User: The target is a phosphopantetheine-binding protein from Streptomyces, possibly a single domain of it: MQSELDVMEKKIAALWAEALGLDSVAGDEDFFDLGGTSITAIRLLPEIAEEFGVEPSIGVIFDHPTAREMAAALAELGAEAGV

The starting binder is a nanobody: QVQLVESGGGLVQAGDSLRLSCAASGRTVDSYFAGWFRQALGKEREFVAVINLGIDRTYYTDSVKGRFTISRDNAKNTVYLQMNSLKPEDTAVYYCARDEGGIAGPYYNENSYDYWGQGTQVTVSS

A model of the two together, with the target as the first chain:
Amino acid sequence: MQSELDVMEKKIAALWAEALGLDSVAGDEDFFDLGGTSITAIRLLPEIAEEFGVEPSIGVIFDHPTAREMAAALAELGAEAGV
Amino acid sequence: QVQLVESGGGLVQAGDSLRLSCAASGRTVDSYFAGWFRQALGKEREFVAVINLGIDRTYYTDSVKGRFTISRDNAKNTVYLQMNSLKPEDTAVYYCARDEGGIAGPYYNENSYDYWGQGTQVTVSS
């Protein structure tokens, strides 16, 4: 059974892929190695809020630069994977 | 305002080591990245290494991986570049850099950074 964190990780990776213009993003790939910037991070914040029901600061991407790390951080803020 | 002061440059022989330091003053700066660029004579300034100051994750240009190590000391507000197995090709002026509140471009682009030191010369002879 796939964990809620695994589902969140995949959703975050998909949001990152779209924002960065990539076909896909793996859960352990670094946002900044993929070409991420503060500008792309700012554009992602409303999409994260809509998808997960939390409003993280831009710092969440700098402190958790992989989708796997960000999923764990968002869950700590009370985010849930949708069904 | 932030002021960055590099130290530790010098003349060494191939195979030697050097450690560069970059001390930052004005501790109110919200930098996410700090690191090093270098400019050899007649060349454009190029990325060497940066560190994510919140989590100590490091990023290196390929030509220095395994030889250079970036680190920091939070208590001294200082970033270091340990340069081992130096080669003549590493000869350059080394500049430290920091962003203010985020990087507008990729971490390896010099235009992503807001504060710069004056540079310190590293010369590696054969």
């Amino acid at each position: 059974m796939q964990s809620e964190l695994d589902v969140m990780e995949k959703k975050i990776a998909a949001l990152w892929a779209e924002a960065l213009g990539l076909d896909s993003v793996a859960g352990d790939e670094d946002f900044f190695d993929l070409g991420g910037t503060s500008i792309t991070a700012i554009r992602l914040l409303p999409e994260i809020a809509e998808e997960f029901g939390v409003e993280p600061s831009i710092g969440v991407i700098f402190d958790h630069p992989t989708a796997r790390e960000m999923a764990a951080a968002l869950a700590e803020l009370g985010a849930e994977a949708g069904v | 305002q932030v002021q960055l002061v590099e130290s530790g440059g010098g003349l060494v022989q191939a195979g030697d080591s050097l450690r560069l330091s970059c001390a930052a003053s004005g501790r109110t700066v919200d930098s996410y990245f700090a690191g090093w660029f270098r400019q050899a004579l007649g060349k454009e300034r190029e990325f060497v290494a940066v560190i994510n100051l919140g989590i100590d994750r490091t990023y290196y240009t390929d030509s220095v991986k395994g030889r250079f190590t970036i680190s920091r000391d939070n208590a001294k507000n200082t970033v270091y570049l340990q340069m081992n197995s130096l080669k003549p090709e590493d000869t350059a002026v080394y500049y430290c850099a920091r962003d203010e509140g985020g990087i507008a471009g990729p971490y390896y682009n010099e235009n992503s950074y807001d504060y710069w030191g004056q540079g310190t010369q590293v010369t590696v002879s054969s």

Where do they meet?

Expert: On a patch of target helices and loops. Every structure and outcome here is computed, not measured, and numbering runs sequentially along each chain, without an antibody scheme.

The binder's CDR1 sets Y32 against target G59 and F62, and F33 against target F32 and F62. In CDR2, N52 hydrogen-bonds to the target's F62 backbone, I55 rests on its D63 and P65, and R57 and Y59 engage its acidic residues. In CDR3, I103 and Y107 both meet target F32.

User: Substitutions are in the binder, and each candidate is built on and compared with the best design so far, the incumbent. What does A104->S + Y107->T do?

Expert: Predicted binding is greatly reduced, with no reliable pose. A104 only grazes the target, whereas Y107 lies against target F32 and D33 and hydrogen-bonds to D33. Threonine probably lacks that reach, though neither substitution is isolated.

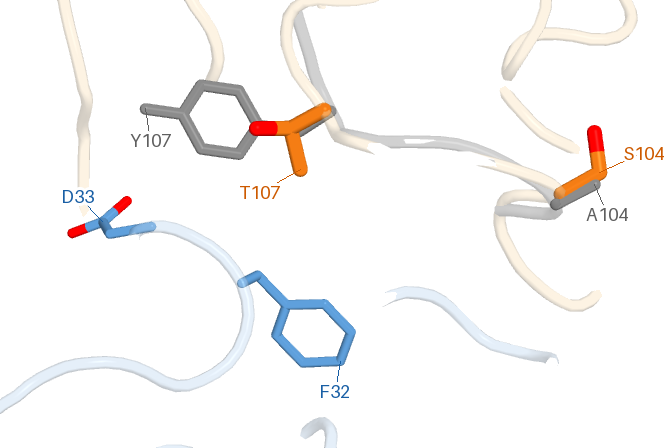
Y107->T and A104->S near target F32 and D33, with old side chains gray, new ones orange and target residues blue. The close-ups each come from a single predicted structure, whose polar contacts are dashed; the discussion ignores those that don't recur across predictions.

User: And R57->F + G105->A?

Expert: This is a far poorer predicted binder, and its placement is uncertain. R57 forms salt bridges with target D30 and E69, which phenylalanine cannot make. That seems likelier to matter than G105's faint contact with target T37.

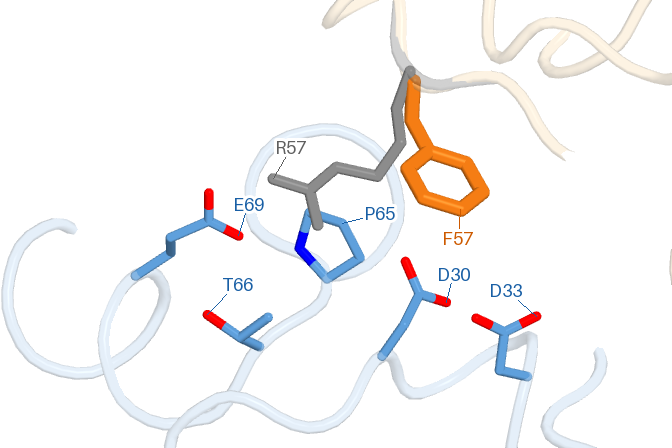
R57->F on the incumbent's pose, near target D30, P65 and E69.

User: What about Y32->K + I103->L?

Expert: The modelled interface deteriorates sharply, leaving no dependable pose. Lysine replaces the ring lying on target G59 and F62. Leucine reshapes a residue that touches target F32 and hydrogen-bonds through its backbone to target S38. Either could be responsible.

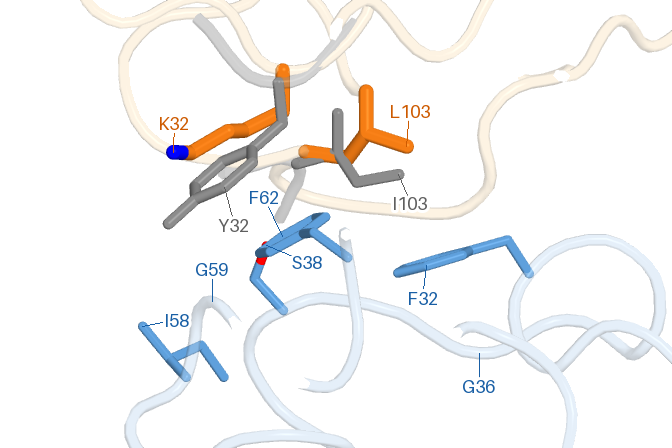
I103->L and Y32->K near target F32, S38, G59 and F62.

User: How does G102->S fare?

Expert: Predicted binding is improved, and this becomes the incumbent. Glycine brushes target S38 and F62, serine only S38, and binder Y32 loses contact with target G59. These contacts don't explain the gain; serine may restrain the CDR3 loop.

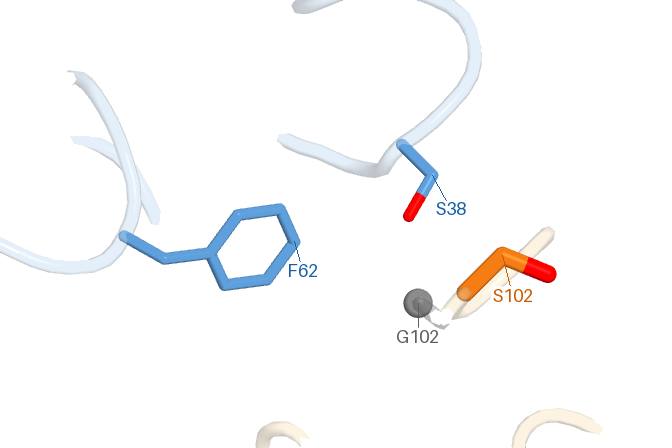
G102->S near target S38 and F62.

User: Y32->S + F33->Y + G54->Y + S102->N?

Expert: They are predicted to destabilize the complex severely, and no trustworthy pose emerges. Both binder rings touching target F62 change, while lightly contacting positions 54 and 102 gain bulk. The effects cannot be separated.

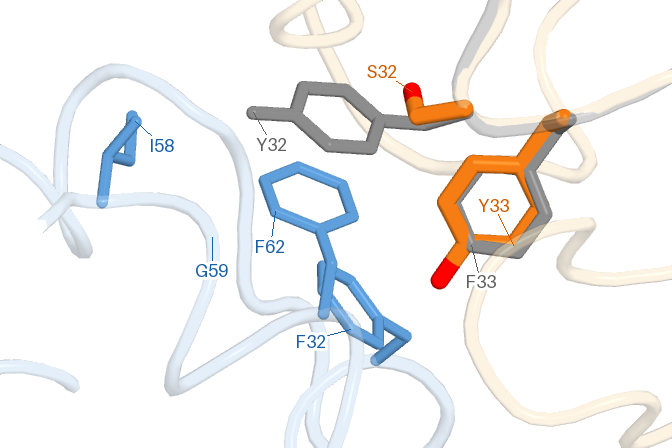
F33->Y and Y32->S on the incumbent's pose, near target F32, G59 and F62.

User: What happens with I55->T + I103->F + A104->L + Y107->F?

Expert: Predicted binding falls steeply, without a credible pose. Binder I103, now nestled against target F32, T37 and F62, grows larger, as does A104. Position 55 becomes smaller and more polar, and Y107 loses the hydroxyl suited to target D33.

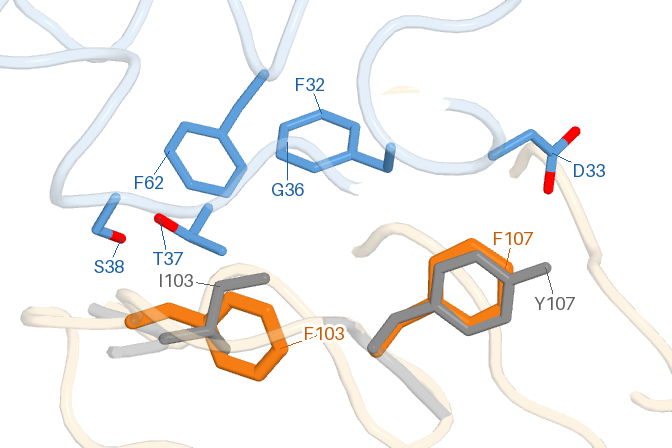
I103->F and Y107->F on the incumbent's pose, near target F32, D33, T37 and F62.

User: And G54->N alone?

Expert: Predicted binding is essentially unchanged, so the incumbent stays. Glycine skims target D63, and asparagine hydrogen-bonds to it. The bond may merely repay the cost of displacing water.

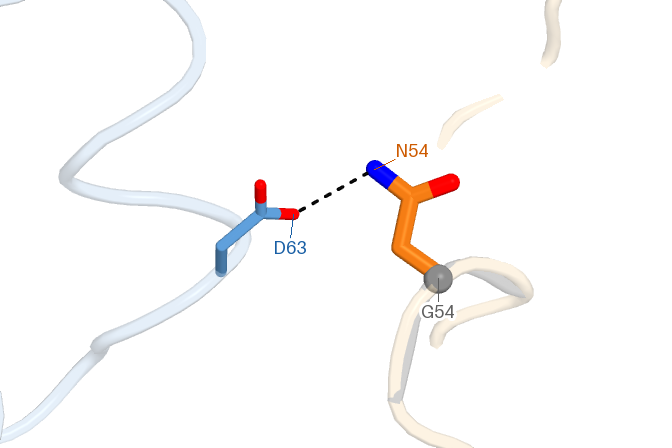
G54->N beside target D63.

User: What of Y32->I + P106->V?

Expert: The candidate is a much poorer predicted binder, with an unresolved pose. Isoleucine lacks the flat face that Y32 offers target F62. Replacing proline, which grazes target G36 and T37, might also loosen CDR3.

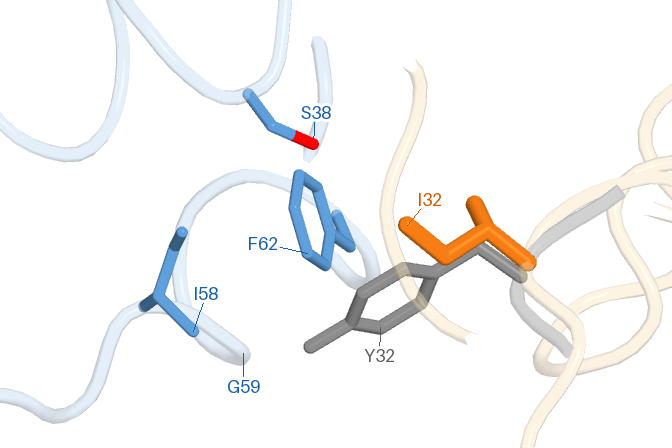
Y32->I near target G59 and F62.

User: Y59->F + G105->N?

Expert: The modelled interface deteriorates badly, and the binder cannot be placed reliably. Y59 lies against target D30 and D33 and hydrogen-bonds to D30. Phenylalanine cannot donate that bond, a plausible cause, though the change near target T37 may contribute.

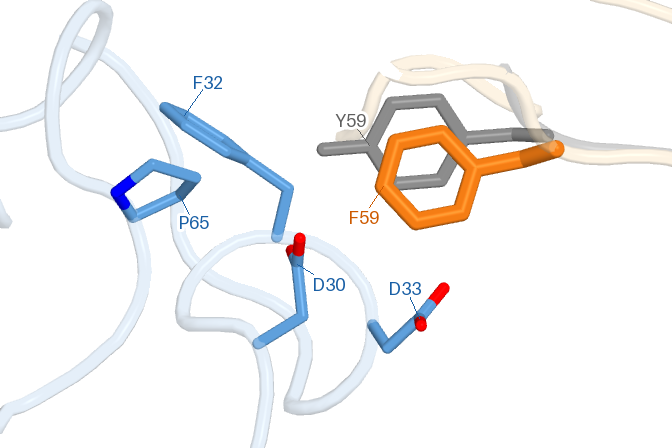
Y59->F on the incumbent's pose, near target D30 and D33.

User: How about Y32->F + G54->Y + G105->N + P106->Q?

Expert: Predicted binding is heavily reduced, with no convincing pose. Binder position 32 keeps a ring, but bulk arrives beside target D63 and the CDR3 stretch near target T37 changes. No single cause stands out.

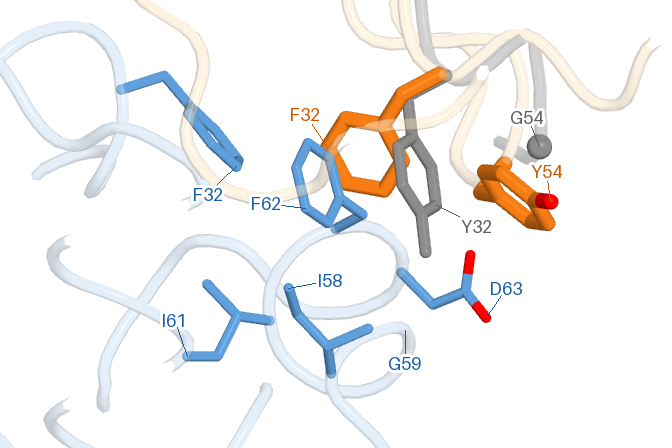
Y32->F and G54->Y on the incumbent's pose, near target F62 and D63.

User: What does G105->N + E110->P give?

Expert: A better predicted binder, and the new incumbent. Position 105 still just brushes target T37, and 110 has no lasting contact before or after, so contacts offer no explanation. Proline might stiffen CDR3, or removing glutamate might ease repulsion from the acidic site. N105 is tolerated here, which casts suspicion on its earlier companions.

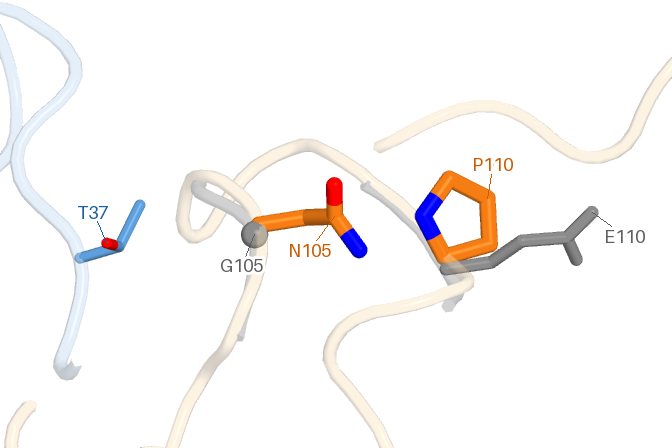
G105->N and E110->P, with target T37.

User: And Y59->M + I103->L?

Expert: The pair is predicted to destabilize the complex greatly, leaving the pose in doubt. Methionine cannot replace the tyrosine's hydrogen bond to target D30, and leucine's different branching may fit poorly among target F32, T37 and F62.

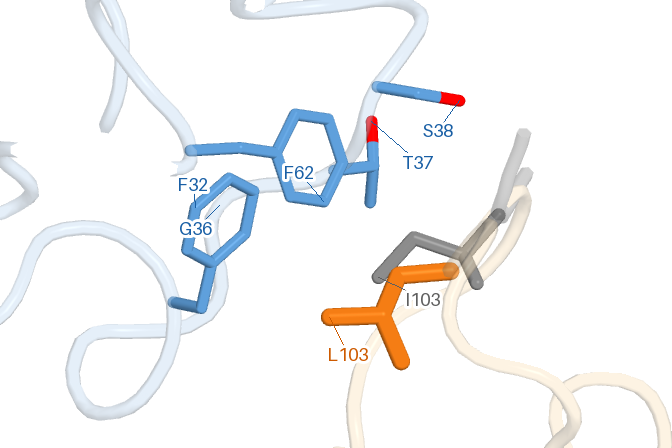
I103->L near target F32, T37, S38 and F62.

User: N52->Q + Y108->S?

Expert: Predicted binding drops sharply, and no firm pose is found. Glutamine may be too long to keep N52's hydrogen bond to the target's F62 backbone. Y108 only skims target F32 and G35, but could support its own loop.

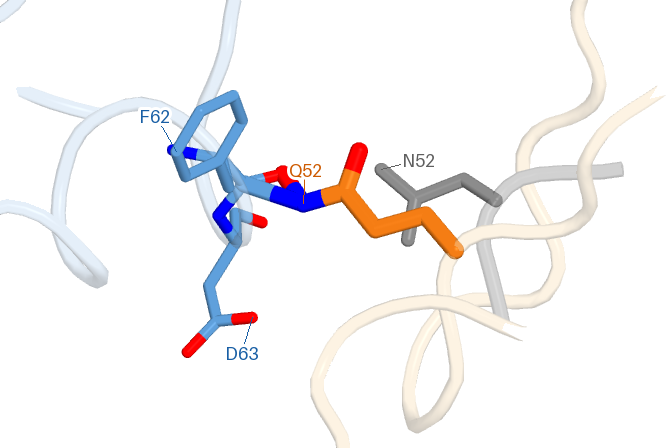
N52->Q near target F62 and D63.

User: What about N111->D?

Expert: The modelled interface is about as good as before, and the incumbent stands. Neither residue makes steady contact with the target, which may be why the added charge matters little.

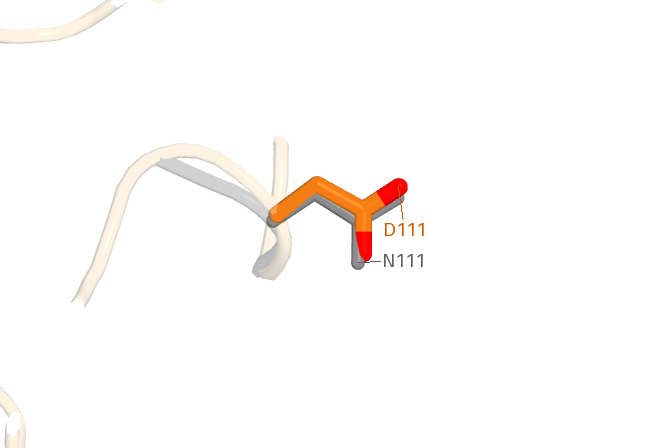
N111->D, with no target residue close enough to draw.

User: How does Y32->P + G54->R + I55->T + Y107->F do?

Expert: It is a far poorer predicted binder. Binder P32 still touches target F62, and R54 gains contact with F62 and a salt bridge to target D63. However, T55 loses target P65, F107 loses target D33, and binder I103 comes away from target F32, T37 and F62. The new salt bridge apparently cannot compensate.

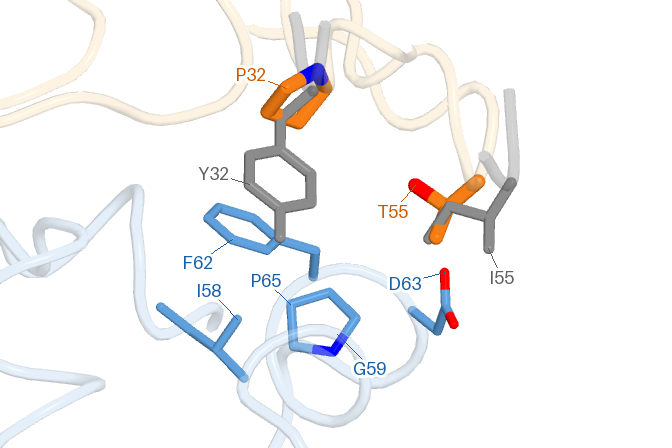
I55->T and Y32->P near target F62, D63 and P65.

User: And D30->N + G54->N + D56->E + D99->E?

Expert: These are predicted to stabilize the complex, and all carry forward. N54 hydrogen-bonds to target D63, and binder Y32 regains target G59. Binder positions 30, 56 and 99 make no steady target contact in either form. Since G54->N alone was neutral earlier, the bond cannot simply take the credit; loop shape or reduced negative charge may help.

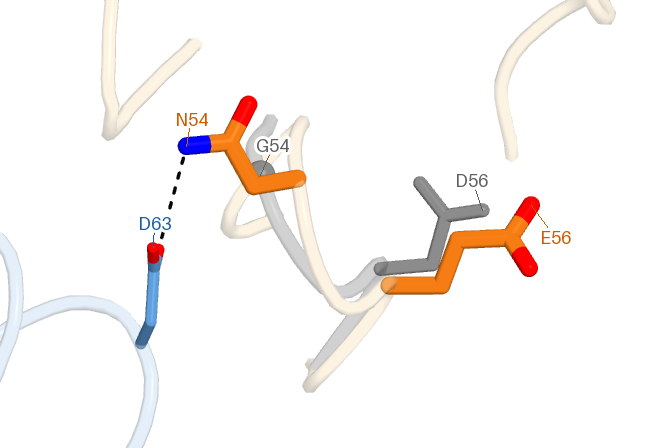
G54->N and D56->E, with target D63.

User: What comes of I55->T + I103->F?

Expert: Predicted binding is reduced. F103 keeps isoleucine's contacts and backbone hydrogen bonds and adds packing against target S38, while binder P106 shifts from target T37 to G35. T55 keeps target D63 but loses P65, and binder N54's hydrogen bond disappears. Weaker CDR2 contact may outweigh the ring's added contact.

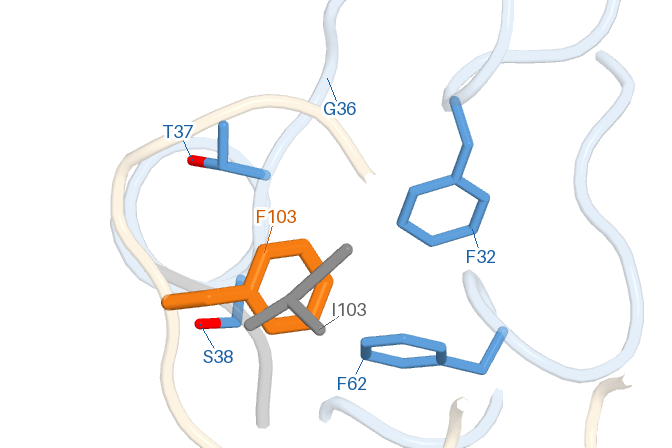
I103->F near target F32, T37, S38 and F62.

User: A104->L + Y107->F?

Expert: The modelled interface deteriorates. Leucine settles against target I39, which alanine only grazes. F107 keeps target F32 but loses both packing and hydrogen bonding with D33, suggesting that the hydroxyl is worth more than the added nonpolar contact.

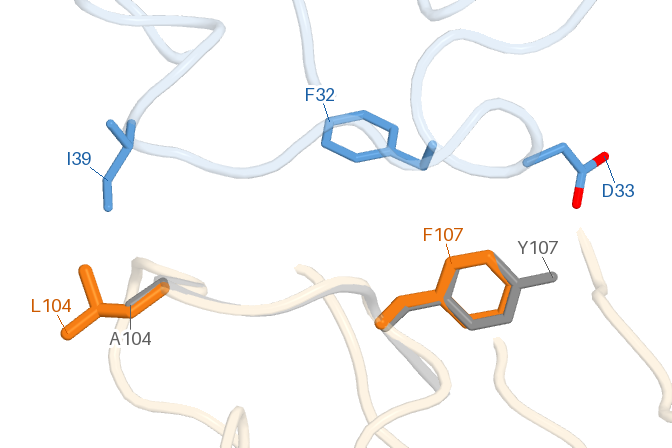
Y107->F and A104->L near target F32, D33 and I39.

User: And V29->F + S112->G?

Expert: Predicted binding is greatly reduced. Neither position steadily touches the target, before or after. Yet binder I103 loses target F32 and T37, while binder A104 gains target I39, hinting at an indirect shift of CDR3.

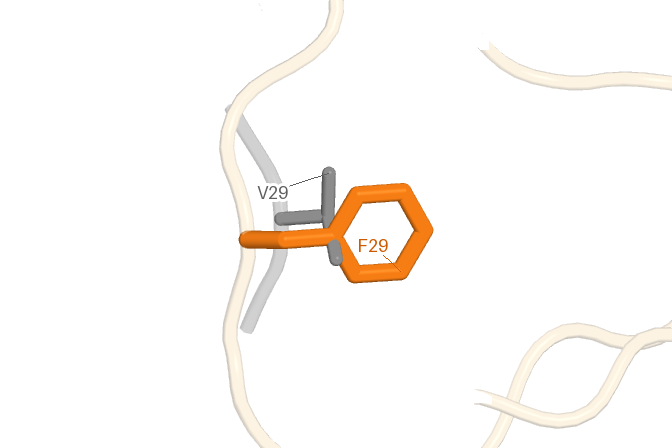
V29->F, with no target residue near enough to show.

User: Which design is best overall?

Expert: The one carrying D30->N + G54->N + D56->E + D99->E + G102->S + G105->N + E110->P. It is a far better predicted binder than the start, with a confidently modelled interface.

Its sequence is: QVQLVESGGGLVQAGDSLRLSCAASGRTVNSYFAGWFRQALGKEREFVAVINLNIERTYYTDSVKGRFTISRDNAKNTVYLQMNSLKPEDTAVYYCAREEGSIANPYYNPNSYDYWGQGTQVTVSS

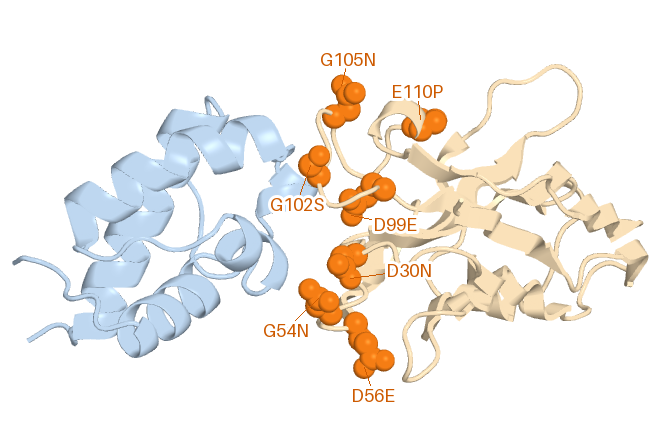
The final complex, with the target pale blue, the binder pale orange and side chains that differ from the start as orange spheres.

User: What does this target want from a binder?

Expert: The predictions favor nonpolar cover for target F32 and F62, supplied by the binder's aromatic Y32 and F33 and its branched I103, whose backbone bonds to target S38. They also favor isoleucine at binder 55 against target P65, and a short amide at 52 for the target's F62 backbone.

The surrounding acids suit positive charge and hydrogen-bond donors: binder R57 for target D30 and E69, Y59 for target D30, and Y107 for target D33. N54 fits target D63 but brings no predicted gain alone.

The predicted gains come from peripheral substitutions that preserve this core. The predictions disfavor removing those tyrosine hydroxyls or the arginine, reshaping I103, and assuming that noncontacting positions are free to change. Most substitutions come in groups, so these individual preferences remain inferences.